# Interface mutations in a minibinder against a Gemmatimonadota twin-arginine translocation signal domain-containing protein

Target sequence: MSNPRRRFLGWLGGASLAGVAGTPSIAHAIFPARPTSSPTPNDHPEPVSETWDVSWTARVTGKYKAVFDSPDMSDGAALVRAVAWCDQYKEVYGAERTEMSPVLVLRHSAIDLVMTDDYWARFEIGKSHKLRDANGKKWARANPLSARSAGSAAGATKYKLETFLESGGIVLACGWAFRFVSSHYRKAESLDAAAAMARARQDLIPGIIMQPNGIFAALRAQEAGCAYIMAS

Starting binder, 73 residues: MTEAQRKAQEIVRAIMTAQTQEDFAFAMMDLMRAMGLYGSPVDPDSPLAKEARRLLDASPDLREAFRRFDALL

Here is the predicted structure of the unmutated complex.
Amino acid sequence: MSNPRRRFLGWLGGASLAGVAGTPSIAHAIFPARPTSSPTPNDHPEPVSETWDVSWTARVTGKYKAVFDSPDMSDGAALVRAVAWCDQYKEVYGAERTEMSPVLVLRHSAIDLVMTDDYWARFEIGKSHKLRDANGKKWARANPLSARSAGSAAGATKYKLETFLESGGIVLACGWAFRFVSSHYRKAESLDAAAAMARARQDLIPGIIMQPNGIFAALRAQEAGCAYIMAS
Amino acid sequence: MTEAQRKAQEIVRAIMTAQTQEDFAFAMMDLMRAMGLYGSPVDPDSPLAKEARRLLDASPDLREAFRRFDALL
Repeated sequence: MSNPRRRFLGWLGGASLAGVAGTPSIAHAIFPARPTSSPTPNDHPEPVSETWDVSWTARVTGKYKAVFDSPDMSDGAALVRAVAWCDQYKEVYGAERTEMSPVLVLRHSAIDLVMTDDYWARFEIGKSHKLRDANGKKWARANPLSARSAGSAAGATKYKLETFLESGGIVLACGWAFRFVSSHYRKAESLDAAAAMARARQDLIPGIIMQPNGIFAALRAQEAGCAYIMAS
Repeated sequence: MTEAQRKAQEIVRAIMTAQTQEDFAFAMMDLMRAMGLYGSPVDPDSPLAKEARRLLDASPDLREAFRRFDALL
């Protein structure tokens, strides 16, 4: 009879070297001599495949760089905070938008925010999150951060994903959490896992970049020079 | 056996018998949804949610797997 504990640990990547890692030698506990040159933020090796697009890291070039980590839906507060950060640096320092490199990571329960209004309506995502529409009367049938569903007033799209992307903002999606998104298609269309992931990507908001998971995305943004904030 | 008990046991069995990482992930997501988590429409006080939590609490291995899975989201 198989041991579920060993199986689970292996699949979650947690059964690692911790179980076989010996105590480091005394020499290992002494830090080696520092390199004579400082590493640069962008000297990472090339990816081993084209599966994951990390080209966005070359776009993190502003004088001021920050990653806004959004694990919670929070009615889209993380995007509002990323936009506000740009506004406040302009107010306080006179920084132009081109000097700002905001990166937004959408993960965990916030992952549904990466999807178009069609997804939100089809799978009743507003009801699932107990999110009301603008009138406060019915469950939302649209992504609250979608510019497509914005009202007609001037400035209505300021805090919307498409506007953020068009301004040069970077939006990264947690591929691990994206399995929740794909599961709706798997069940509705009787697809296997790979086909469900491919189908779900067809309703991803254009410009959002899938990453292996949001933890990688947030750390990689920091390695590109971003300051970090838990933004939801 | 109630319907809630049957559904919750089916979800846990799918986790325990999963043969691929993706089948394991989908079954774990079904557990989270059954508990009313992660934007699920399931009432967290419903019989299904209570039974799913009971099964989770009764298995240390399942609790650890759940904790690690949630941490990767």

The site on this twin-arginine translocation signal domain-containing protein had two hydrophobic patches: F8, W11 and L12 on a helix near the N-terminus, and W176, A177 and F180 on a later helix. Beside the second lay the target's basic R179, R186 and K187 and a loop carrying H108 and S109. The binder met this surface mainly through helices 2 and 4. All structures and effects described here were computed, and none was measured.

## Mutant 1: M29V+R33E

On binder helix 2, M29 lay against target R179 and F180. Binder R33 touched target F180, hydrogen-bonded to its backbone and to S183 and H184, and sat close to K187. The prediction for M29V+R33E: a far better binder, which became the parent sequence.

V29 kept the methionine's partners. E33 still contacted F180 and S183 and formed a salt bridge with K187, while binder D30 replaced D23 as the partner of target R186. Removing a positive charge beside K187 probably helped, although neither mutation was tested alone.

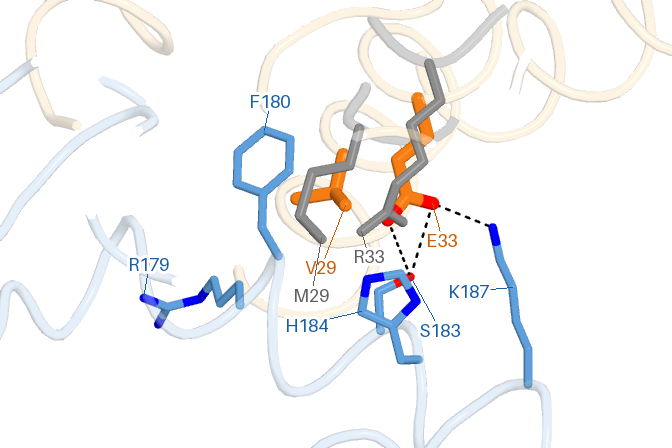
M29V+R33E near target R179, F180, S183, H184 and K187, with old side chains gray, new ones orange and target residues blue. Each close-up shows one of several predicted models, with close polar atoms joined by dashes; the text counts only contacts that most of the models share.

## Mutant 2: M32F

Binder M32, also on helix 2, rested on target F180. Bearing M32F, the binder was predicted to bind more strongly, and the mutation was carried forward.

F32 met the same ring, which gained a contact with binder F69 and lost one with binder E33. An aromatic cluster around F180 may have suited this particular background.

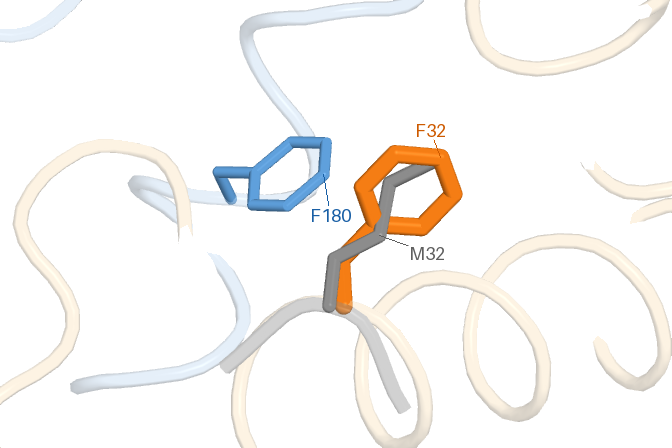
M32F beside target F180.

## Mutant 3: F26Y+L72W

Binder F26 on helix 2 lay among target R179, S182, S183, R186, A193 and M197, and binder L72 on helix 4 touched target W176. Following F26Y+L72W, predicted binding was essentially unaltered, so the parent sequence stayed.

Y26 hydrogen-bonded to S182 but lost M197. W72 kept W176, reached target L12 and G13, and made a backbone hydrogen bond to target N213. The added contacts brought no evident net benefit.

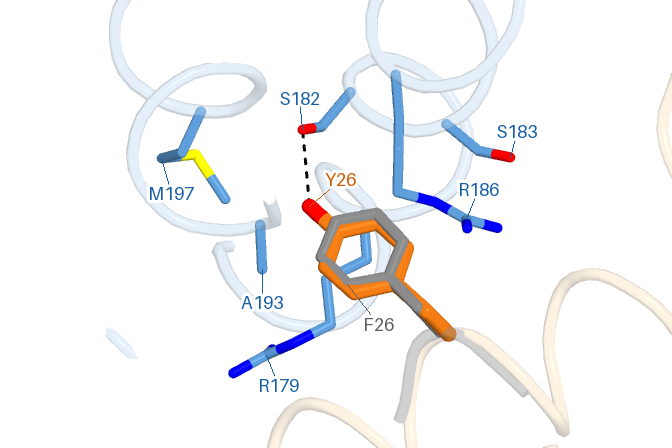
F26Y among target R179, S182, S183, R186, A193 and M197.

## Mutant 4: Y38M

Y38, in the binder loop after helix 2, contacted target H108, S109 and F180 and hydrogen-bonded to H108. When Y38M was modeled, the complex was stabilized, and M38 joined the parent sequence.

Methionine touched the same residues without the hydrogen bond. A flexible hydrophobic side chain may fit this space better than a rigid ring, though the contacts alone did not explain the gain.

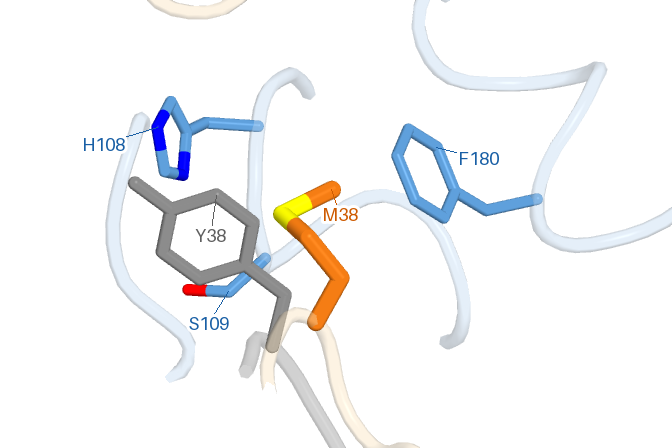
Y38M with target H108, S109 and F180.

## Mutant 5: Q21E+M38G

Binder Q21 on helix 2 touched target W11 and W176 and hydrogen-bonded to the W11 backbone. Binder M38 lay against target H108, S109 and F180. Predicted binding after Q21E+M38G was worse than that of the parent sequence, and the pair was dropped.

E21 retained only its packing against W11, and G38 merely grazed F180. Either loss could have mattered, and glycine may also have loosened the loop.

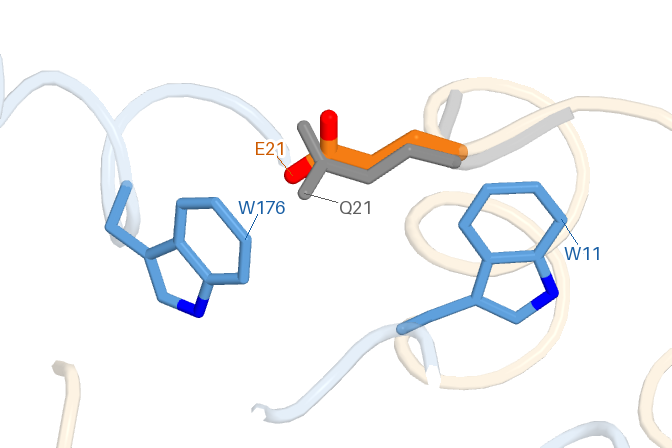
The Q21E mutation of this pair, with target W11 and W176.

## Mutant 6: Q21E

Here binder Q21, the neighbor of target W11 and W176, changed while M38 stayed. The Q21E variant, set against the parent sequence, was predicted to be an equivalent binder and was not kept.

Glutamate, which lacks the amide's hydrogen-bond donor, again lost the backbone bond along with the W176 contact. Since this was tolerated, M38G was the likely cause of the decline in mutant 5.

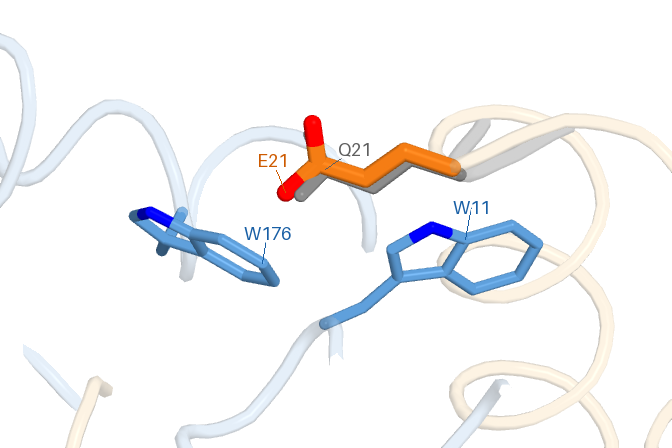
Q21E alone, beside target W11 and W176.

## Mutant 7: F24Y+L73F

Binder F24 on helix 2 contacted target F8, W11 and L12. The binder's terminal L73 touched target H108, W176, A177 and F180 and shared a backbone hydrogen bond with H108. F24Y+L73F: no appreciable change in predicted binding, and the parent sequence stood.

The binder shifted on the target. Y24 lost L12, while F73 kept the leucine's packing partners and made a backbone bond to target R107 instead. The shift may have accommodated the larger side chains.

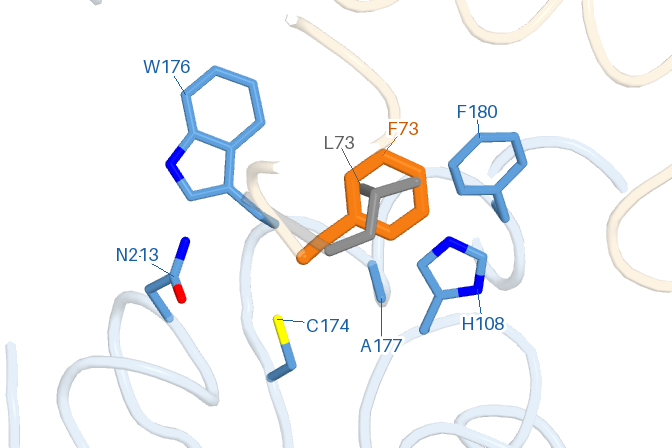
L73F amid target H108, C174, W176, A177, F180 and N213.

## Mutant 8: F26D

In the parent sequence, binder F26 now touched target R179, R186, A193 and M197. Bearing F26D, the binder was predicted to bind with about the same strength, and F26 was retained.

Aspartate only brushed R186 and A193, while binder D61 picked up target L9. Despite its broad contact, the phenyl ring apparently contributed little.

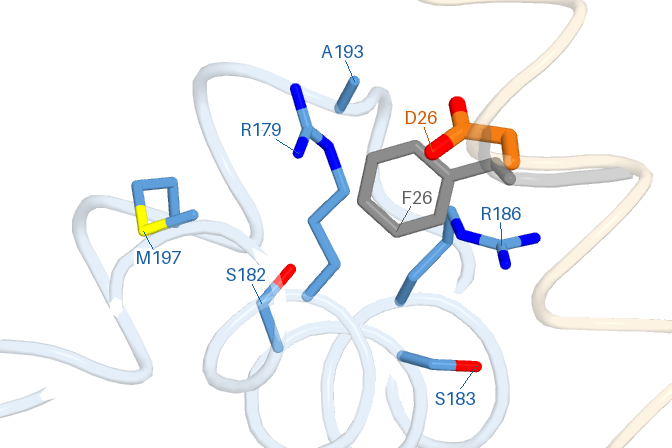
F26D near target R179, S182, S183, R186, A193 and M197.

## Mutant 9: Q21F

This mutation put an aromatic ring where binder Q21 had touched target W11 and W176 and bonded to the W11 backbone. Following Q21F, computed binding was about the same, so Q21 stayed.

F21 contacted both tryptophans without the hydrogen bond. As with glutamate, that bond appeared dispensable, and a ring offered no advantage.

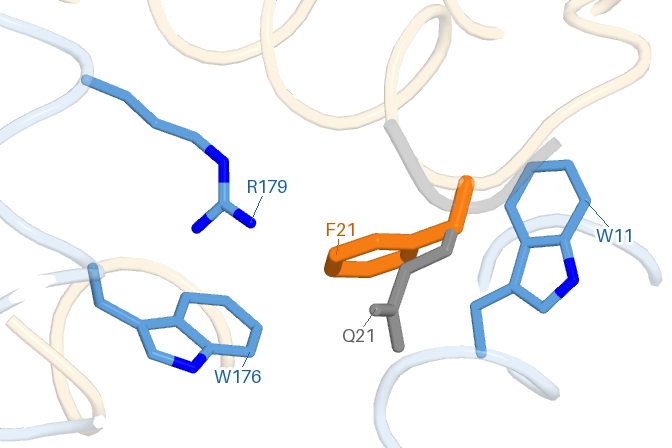
Q21F with target W11, W176 and R179.

## Mutant 10: E33Q

Binder E33 hydrogen-bonded to target S183 and formed a salt bridge with K187. When E33Q was modeled, the stability of the complex was largely unaffected, and E33 remained.

Q33 hydrogen-bonded to S183, K187 and the target's F180 backbone. A neutral polar residue thus served about as well as an acid, suggesting that any benefit here in mutant 1 came more from losing arginine than from gaining a salt bridge.

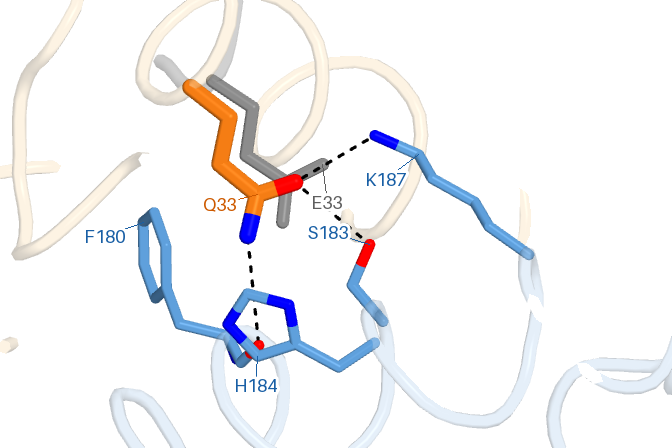
E33Q near target F180, S183, H184 and K187.

## Mutant 11: D61L

D61 on binder helix 4 lay against target F8. Predicted binding after D61L was on par with that of the parent sequence, which was kept.

Leucine extended the contact to target R5 and L9. A hydrophobic side chain is a reasonable match for this helix, and the contacts did not reveal why it gained nothing.

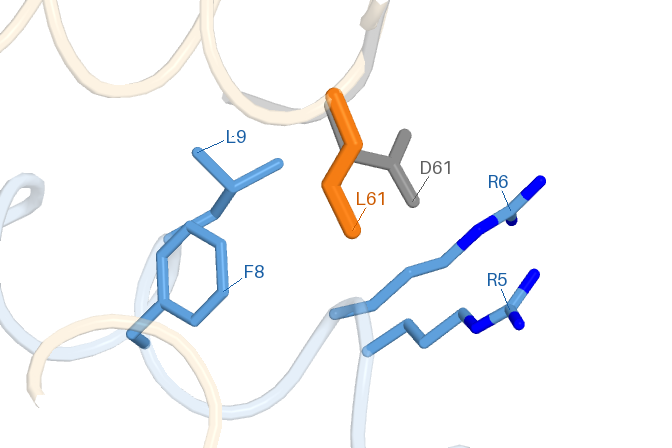
D61L beside target R5, R6, F8 and L9.

## Mutant 12: F26S

Serine replaced the ring of binder F26, which had contacted target R179, R186, A193 and M197. Set against the parent sequence, the F26S variant was a comparable binder in the prediction and was not adopted.

Like aspartate, serine scarcely reached R186 and A193. Because serine is uncharged, tolerating the loss of the ring probably did not depend on attraction to the nearby arginines.

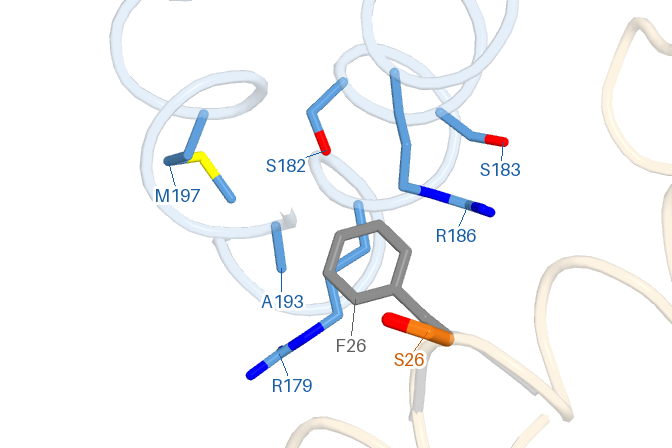
F26S among target R179, S182, S183, R186, A193 and M197.

## Mutant 13: T20Y

T20, in the binder loop before helix 2, made only glancing contact with target W11. The computed result for T20Y: no real change in binding, so threonine stayed.

Tyrosine was just as marginal against W11. This position may be poorly placed to bring two rings together.

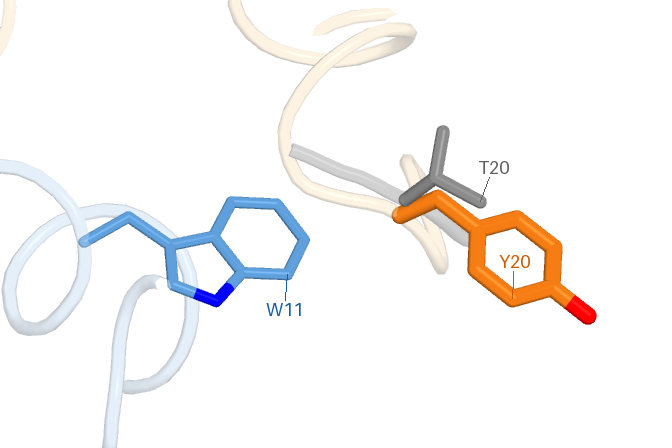
T20Y near target W11.

## Mutant 14: I15W

I15 on binder helix 1 only grazed target F8 in the parent sequence. With I15W, the binder was expected to hold the target about as strongly, and the mutation was set aside.

The binder moved, bringing its W15, M16 and F24 against target P4 and giving its A18 a backbone hydrogen bond to target R7. This seemed to be an alternative arrangement of similar quality.

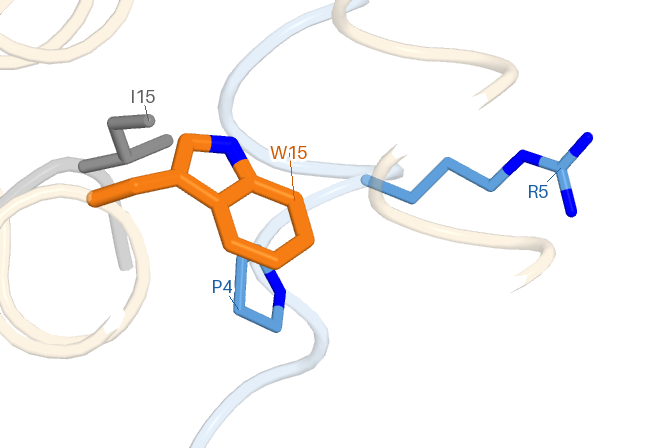
I15W with target P4 and R5.

## Mutant 15: L62V+A71Y

On binder helix 4, L62 lightly touched target F8, and A71 just reached target I215. Following L62V+A71Y, modeled binding was effectively unaltered, and neither was carried forward.

V62 had no persistent target contact, and Y71 still only skimmed I215. Both positions were probably too peripheral to matter much.

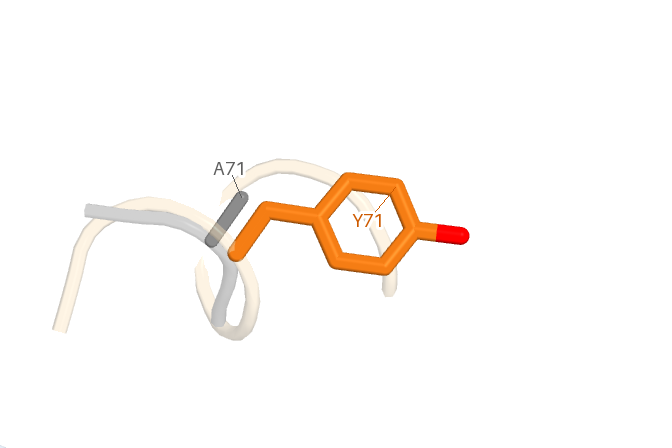
A71Y, with no target residue near enough to be drawn.

## Mutant 16: F32M+D57E

Binder F32 rested on target F180, while D57 on binder helix 3 had no lasting target contact. When F32M+D57E was modeled, the complex was about as stable as before, and the parent sequence was retained.

M32 still touched F180, binder E33 regained its contact there, and E57 remained unengaged. Given mutant 2, a loss might have been expected. Phenylalanine's advantage may have depended on the background, which now included M38, or D57E may have compensated. The contacts did not settle this.

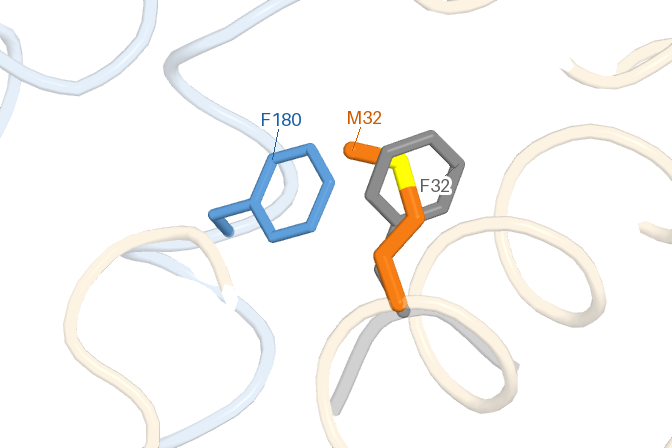
F32M beside target F180.

## The best design and what the predictions favor

The best design was mutant 4, carrying M29V+M32F+R33E+Y38M. It was predicted to bind far better than the starting binder, with a confidently modeled interface.

Final sequence: MTEAQRKAQEIVRAIMTAQTQEDFAFAMVDLFEAMGLMGSPVDPDSPLAKEARRLLDASPDLREAFRRFDALL

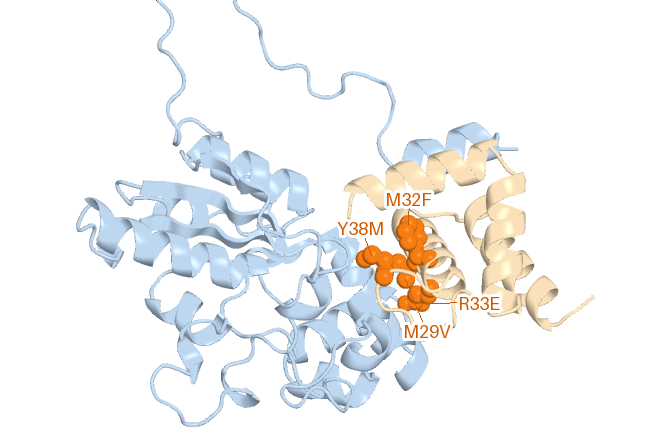
The whole final complex, with the target pale blue, the binder pale orange and side chains that differ from the start as orange spheres.

The predictions favor hydrophobic side chains around target F180, supplied by binder V29, F32, M38, F69 and L73. At binder position 38, methionine did better than tyrosine, while phenylalanine's edge at 32 appeared in only one background. Binder F24 and A65 covered the target's N-terminal helix, and binder A25, F69, L72 and L73 covered target W176, although none of these was mutated alone.

Toward target R179, R186 and K187, the favored design presented acidic E22, D30 and E33, with glutamine an equal option at 33. Binder positions 21 and 26 accepted very different side chains, and extra bulk at 15, 20 or 71 brought no predicted gain. The choices to avoid, both inferred from double mutants, are a positive charge at binder position 33 and glycine at 38.